Researcher: The target is arsenate reductase (glutaredoxin) from Bacteroidota: MITIYHNNRCSKSRSGLEIVENSGKPFEVKKYLEDVPSEEELKNIISLLKIEPIELVRKNEVIWKENYKGKVLSDAEIISAMIQNPKLIERPIVVNGNQAIIGRPQEKILEIL

The starting antibody Fv, numbered sequentially along each chain, is: VH: DVQLQESGPGLVKPSQSLSLTCSVTGYSIDRVALWNWIRQFPGNKLEWMGYIMNNGAASYNPSLKNRVSITRDTSKNQFFLKLNSVTAEDTARYYCTRLYSVDLYWGQGTLVTVSA VL: DIVMTQSQKFMSTSVGDRVSITCKASQNDDTDVAWYQQKPGQSPKLLIYSTSDRHTGVPDRFTGSGSGTDFTLTINNMKSEDLADYFCQQGFIPSGTFGAGTKLELK

Backbone model:
Amino acid sequence: MITIYHNNRCSKSRSGLEIVENSGKPFEVKKYLEDVPSEEELKNIISLLKIEPIELVRKNEVIWKENYKGKVLSDAEIISAMIQNPKLIERPIVVNGNQAIIGRPQEKILEIL
Amino acid sequence: DVQLQESGPGLVKPSQSLSLTCSVTGYSIDRVALWNWIRQFPGNKLEWMGYIMNNGAASYNPSLKNRVSITRDTSKNQFFLKLNSVTAEDTARYYCTRLYSVDLYWGQGTLVTVSA
Amino acid sequence: DIVMTQSQKFMSTSVGDRVSITCKASQNDDTDVAWYQQKPGQSPKLLIYSTSDRHTGVPDRFTGSGSGTDFTLTINNMKSEDLADYFCQQGFIPSGTFGAGTKLELK
């Protein structure tokens, strides 16, 4: 079962969704800006991605620059920031079973299909 | 070790259809990848035309989608470009490519001239 | 419909120079860029994807940078083998539009 965490206003996210749609495999779309992942869900995504939490943050967002940039933050604080401000979450994220990938470039999604 | 080779007529008359074949060796076109056609105009401008996936699903450049079709023959390990209603502006070097993740393989390209 | 503009069609340079090739997107659609090198008689070769990530086998003298609408490919310590055409592309997806290219020439 494939899940794509999607933002329709983002061209990379739309291109990733196209690849998932064209795969012909069953999938679901999670609009993470409207249905924000729980702390547990986000931790699991980060674990599957095999990255540090800071690597999932969109650091050029105004919210990040104004409230978090330059501070020493724990992993828990970074995760909390993304949950409280879901625009901070990098997209698209594709999860397929025990594998996950950030679709940047979107063709990387092919690695886990 | 993947190799792609374009083939087809080098000269096509206006209003007719351009048909090209990409022959693939060293990798099955049934395996997960995007199989693309990209063309390069005189003056070096590059344009993506479309892709076909390993499952036969295709996606096309919106500027071309009423004229272009991409198909495949898995038994020959080939995929094809058809471009309808060509004009002199379709004169270009046509490339087929295989894209998987960040691994991008290009054919050598074949020049197609559209001239009366 | 994003237009990728490489305002410099030609650039004169010398071996050993630091060269910067620019690419500007017509709007900020939260997209990154890829960079390609093409030598005469050859197909394009991917250098950089995701704005700054070097493709396998690309020397570290090639660096990509930029954000928003302004992107740059930099060649540090230019070598004669780097004389080629360079193209940017909106994202690395095949559907991304390409710039018209910048040709590096010797002075």

Modeller: Every structure and every gain, loss or neutral effect here is computed rather than measured.

Researcher: Suppose heavy-chain A58T + light-chain P94S are present. Does the antibody become a poorer binder?

Modeller: No, a much better one is predicted, and this variant becomes the reference. In CDR-L3, P94 rests against target E107, whereas serine lightly touches target S15, E18 and Q106. The CDR-H2 threonine just reaches target N22. Replacing proline frees the backbone and adds hydrogen-bonding groups, which may suit this polar surface, but neither mutation is tested alone.

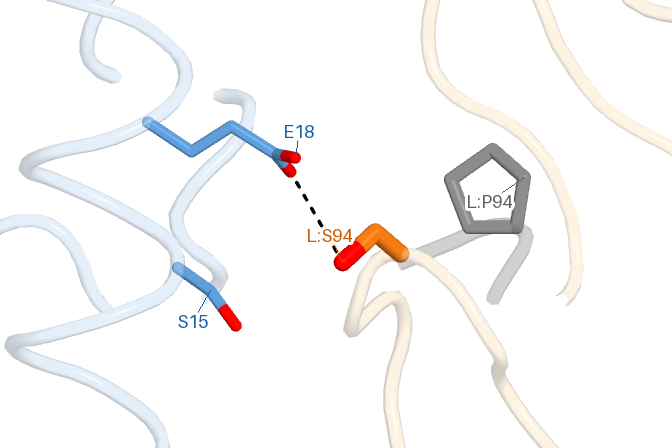
Light-chain P94S near target S15 and E18, with the old binder laid onto the new pose, the old side chain gray, the new one orange and target residues blue. These views use one predicted model apiece and draw its polar contacts as dashes; the description keeps to bonds found in a majority of the models.

Researcher: Evaluate the effect of heavy-chain S59R + V102M on affinity.

Modeller: Predicted affinity decreases. In CDR-H2, arginine replaces serine's hydrogen bond to target E18 with a salt bridge. In CDR-H3, valine lies against target P105 and K108, while methionine keeps only P105. That lost packing may outweigh the charge pairing, or arginine may itself fit poorly.

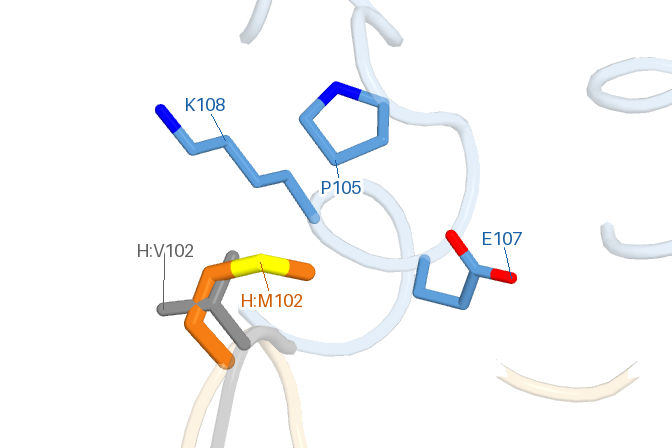
Heavy-chain V102M with target P105, E107 and K108.

Researcher: Explain what heavy-chain A57N does to binding.

Modeller: It leaves predicted binding about unchanged, so the reference stays. This CDR-H2 alanine sits against target N22, and asparagine hydrogen-bonds to that residue's backbone instead. The bond may only repay the cost of taking an amide out of water.

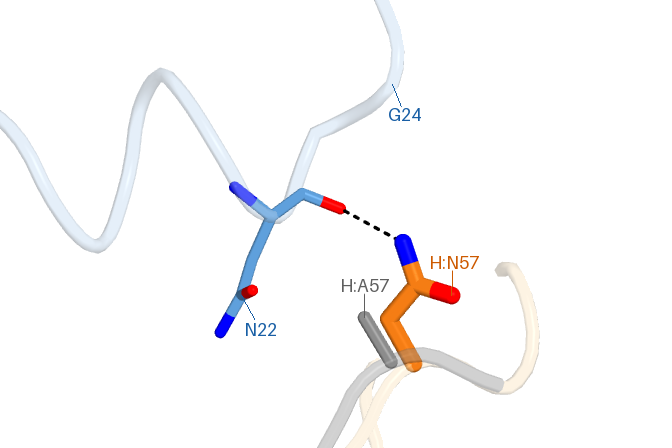
Heavy-chain A57N with target N22 and G24.

Researcher: Does heavy-chain L34V + light-chain S50R retain less affinity than the reference?

Modeller: Yes, far less is predicted. The shorter CDR-H1 valine still meets target L110. In CDR-L2, serine's hydrogen bond to the backbone of target R104 gives way to an arginine lying against that residue. Putting positive charges together is a plausible cause, though valine may contribute.

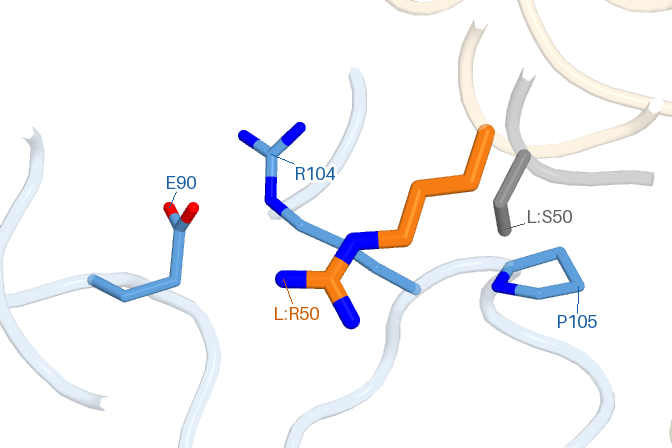
Light-chain S50R with target E90, R104 and P105.

Researcher: What's heavy-chain T58L likely to do to binding?

Modeller: Likely nothing. Threonine and leucine both only graze target N22, and a hydrogen bond appearing between light-chain D29 and target S11 brings no evident benefit. This peripheral position seems to tolerate either side chain.

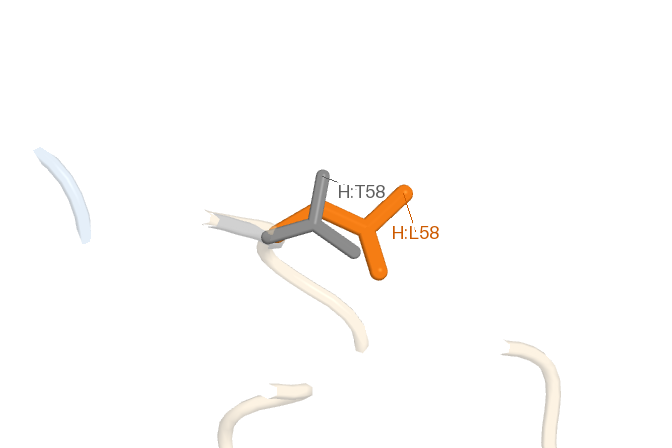
Heavy-chain T58L, with no target residue close enough to draw.

Researcher: Predict the outcome of light-chain Y49S + G91K on complex formation.

Modeller: It is predicted to be strongly disfavoured. Framework Y49 covers target P105, which serine cannot reach. The CDR-L3 lysine gains a salt bridge to target E107 and a backbone hydrogen bond to Q106, but neighbouring light-chain F92 leaves P105 for target S11. Stripping aromatic rings from that proline may cost more than the new bonds return.

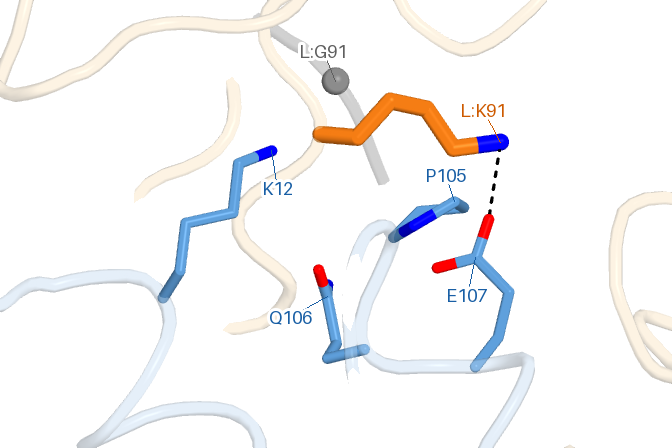
Light-chain G91K with target K12, P105, Q106 and E107.

Researcher: Suppose we have heavy-chain A57G + light-chain F92M. Is that a poorer binder?

Modeller: Yes, much poorer in the prediction. F92 packs against target P105 and E107 and makes a backbone hydrogen bond to Q106; methionine merely brushes target K12. Glycine keeps little of alanine's contact with target N22, and CDR-H3 loses packing on target K108 and E111. The missing ring is a reasonable suspect, though the mutations aren't separated.

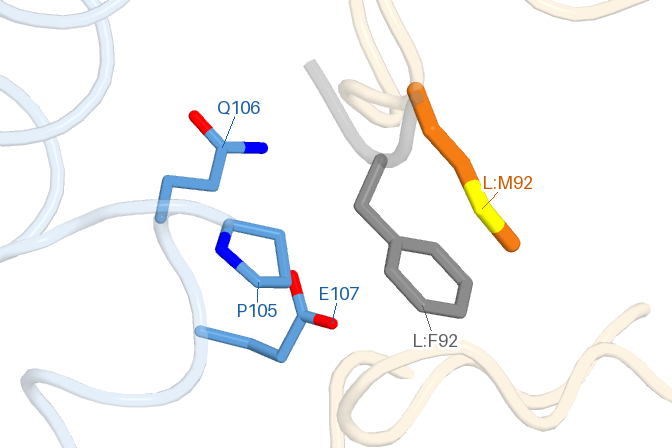
Light-chain F92M with target P105, Q106 and E107.

Researcher: Evaluate heavy-chain A33P + S59L for affinity.

Modeller: Computed affinity falls. Proline in CDR-H1 makes fuller contact with target L110 than alanine does. Leucine lies against target E18 but cannot replace serine's hydrogen bond. A greasy group beside a carboxylate may be the cost, or proline may strain its loop.

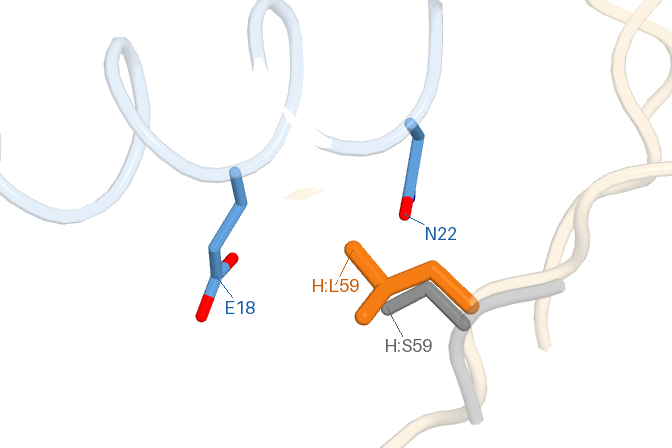
Heavy-chain S59L with target E18 and N22.

Researcher: Explain what light-chain D30T + I93A does to binding.

Modeller: It impairs predicted binding. In CDR-L1, D30 forms salt bridges with target R91 and R104, despite sitting near the acidic E90. In CDR-L3, I93 skims target K12, S15, Q106 and E107. Neither replacement holds a steady contact, and the salt bridges look like the greater loss.

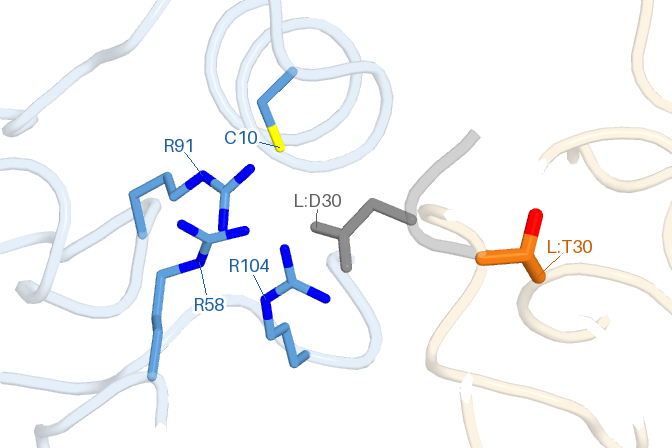
Light-chain D30T with target C10, R58, R91 and R104.

Researcher: Does light-chain D30G alone retain less affinity than the reference?

Modeller: Yes, it is predicted to retain less. Glycine gives up the salt bridges and hardly touches target R104. With this position isolated, the inference is firmer: the carboxylate's attraction to the arginines seems to outweigh repulsion from target E90.

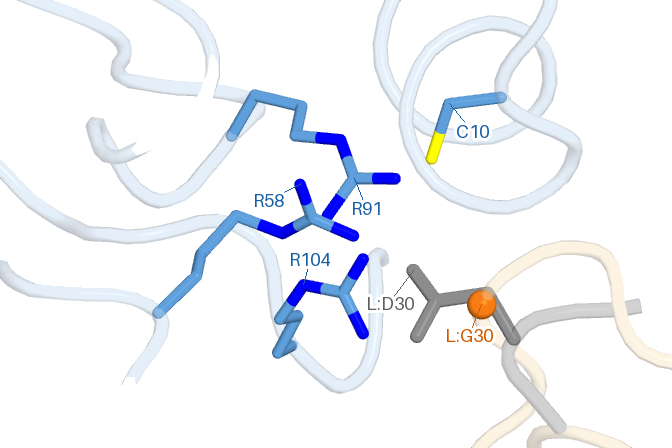
Light-chain D30G with target C10, R58, R91 and R104.

Researcher: What's light-chain F92Y + I93V likely to do?

Modeller: Likely diminish binding. Tyrosine stays on target P105 but loses phenylalanine's contact with E107 and the backbone bond to Q106. Valine settles more firmly against those last two residues than isoleucine does. The added hydroxyl may shift the loop, although either mutation could be responsible.

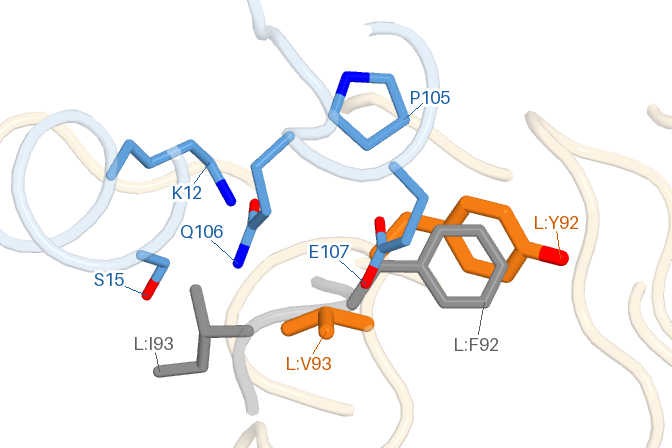
Light-chain F92Y + I93V with target K12, S15, P105, Q106 and E107.

Researcher: Predict how heavy-chain S59H + light-chain Y49R affects complex formation.

Modeller: It is predicted to be heavily disfavoured. Histidine preserves the hydrogen bond to target E18 and adds packing. Arginine loses tyrosine's contact with target P105 and finds no stable partner. That makes light-chain position 49 the likelier cause, though every variant changing heavy-chain S59 so far also fares worse.

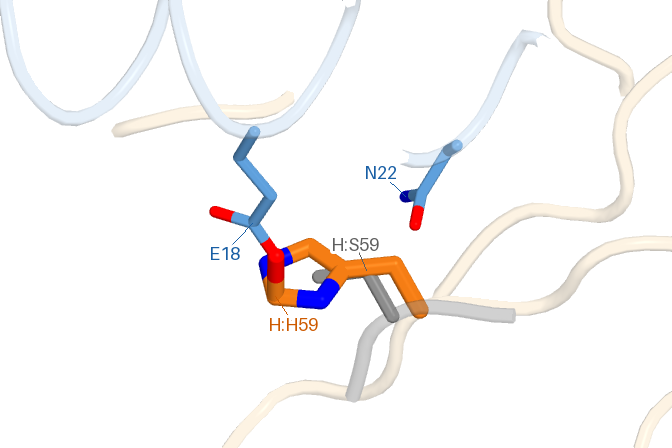
Heavy-chain S59H with target E18 and N22.

Researcher: Suppose heavy-chain R31K + A57N are present. Does binding get poorer?

Modeller: No, it is modelled as about as good as before. Neither arginine nor lysine at this CDR-H1 position engages the target steadily. Asparagine bonds to the backbone of target N22 and keeps the packing there, again without a clear gain.

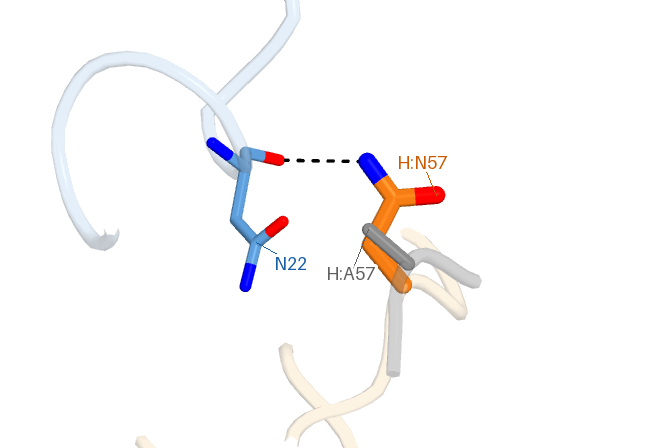
Heavy-chain A57N with target N22.

Researcher: Evaluate the effect of heavy-chain Y100R on affinity.

Modeller: Predicted affinity drops sharply. This CDR-H3 tyrosine lies across L110 and E111 on the target's last helix. Arginine scarcely reaches L110 and forms no salt bridge with E111. The site appears to need a broad ring against the leucine more than an opposite charge.

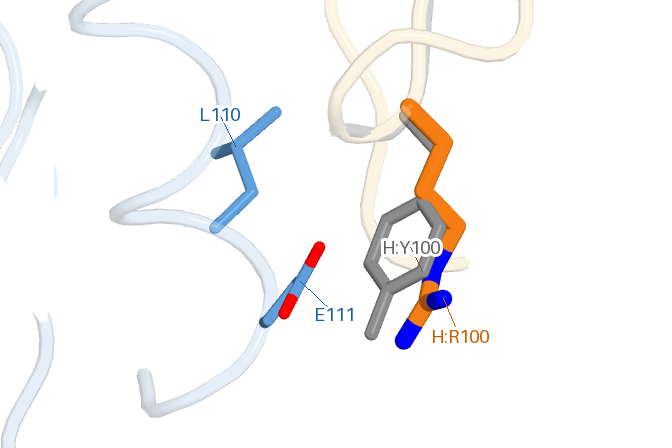
Heavy-chain Y100R with target L110 and E111.

Researcher: Explain what light-chain S95H does to binding.

Modeller: It enhances predicted binding and becomes the reference. This CDR-L3 serine has no steady contact, while the longer histidine hydrogen-bonds to target E18, probably the main benefit. Heavy-chain Y51 also bonds to E18, and light-chain D29 and D30 gain hydrogen bonds to target S11 and R104 respectively. Light-chain Y49 comes off target P105, so that contact is apparently dispensable here.

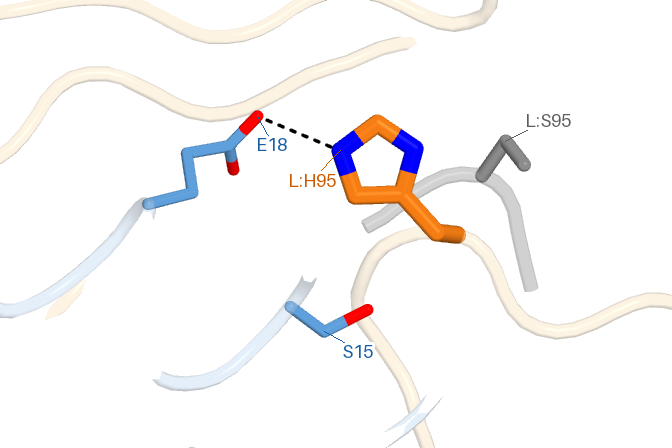
Light-chain S95H with target S15 and E18.

Researcher: Does heavy-chain A57N + L99V retain less affinity than this reference?

Modeller: No, it is predicted to hold more, and both mutations are carried forward. Asparagine adds its bond to the backbone of target N22. In CDR-H3, valine packs against target E107 as leucine does, while heavy-chain S101 gains a backbone-to-backbone hydrogen bond with E107. Light-chain H95 also packs against target E18. The smaller valine may let its loop settle closer, but it is never tested alone, and A57N is neutral only on the earlier reference.

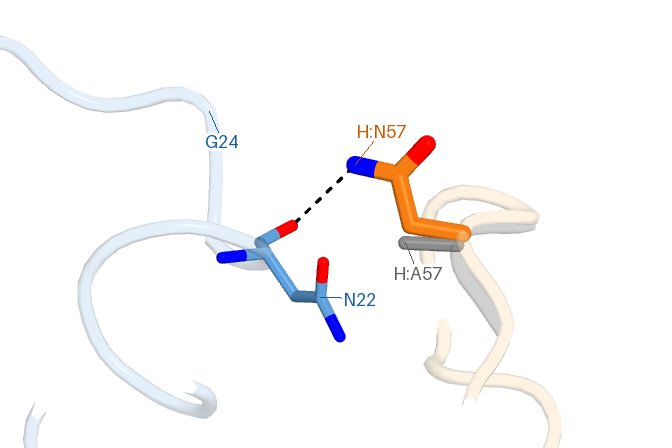
Heavy-chain A57N with target N22 and G24.

Researcher: What's heavy-chain V32I + light-chain I93M likely to do to binding?

Modeller: Likely nothing, and the reference stands. The CDR-H1 isoleucine keeps valine's contact with target L110 and extends to L113. At light-chain position 93, both side chains only brush target E107. The contacts don't explain why the extra packing brings no gain.

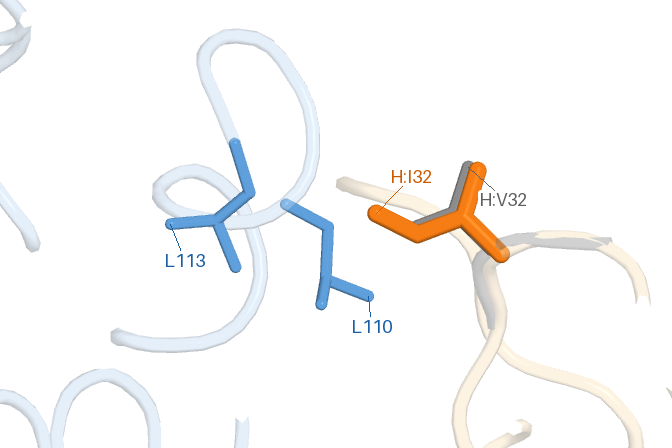
Heavy-chain V32I with target L110 and L113.

Researcher: Which design is best overall?

Modeller: The one carrying heavy-chain A57N + A58T + L99V and light-chain P94S + S95H, predicted to bind far better than the start, with a confidently modelled interface: VH: DVQLQESGPGLVKPSQSLSLTCSVTGYSIDRVALWNWIRQFPGNKLEWMGYIMNNGNTSYNPSLKNRVSITRDTSKNQFFLKLNSVTAEDTARYYCTRVYSVDLYWGQGTLVTVSA VL: DIVMTQSQKFMSTSVGDRVSITCKASQNDDTDVAWYQQKPGQSPKLLIYSTSDRHTGVPDRFTGSGSGTDFTLTINNMKSEDLADYFCQQGFISHGTFGAGTKLELK

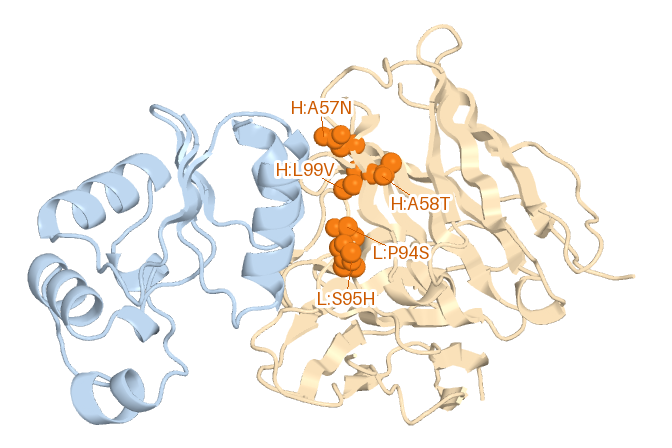
The final complex, with the target pale blue, the binder pale orange and side chains that differ from the start as orange spheres.

Researcher: What does this target want from a binder?

Modeller: The predictions favour nonpolar cover over target L110 and P105. Heavy-chain Y100 supplies a ring at L110, supported by heavy-chain V32 and L34, while light-chain F92 and heavy-chain V102 cover P105. The target's R58, R91 and R104 suit an acidic partner, light-chain D30, with light-chain D32 also pairing with R104.

Elsewhere they favour hydrogen bonding. Target E18 takes light-chain H95 and heavy-chain Y51 and S59, and target N22 takes heavy-chain Y51, N55 and N57. Small residues fit around target Q106 and E107, where light-chain S94 and heavy-chain S101 form hydrogen bonds in the final model and heavy-chain V99 packs alongside.

The clearest things to avoid are replacing heavy-chain Y100 with arginine and removing the charge of light-chain D30. Paired mutations also caution against changing light-chain Y49 or F92, enlarging heavy-chain S59, or placing a positive charge beside target R104. Variants that gain a salt bridge to target E18 or E107 while losing packing elsewhere are predicted to bind less well.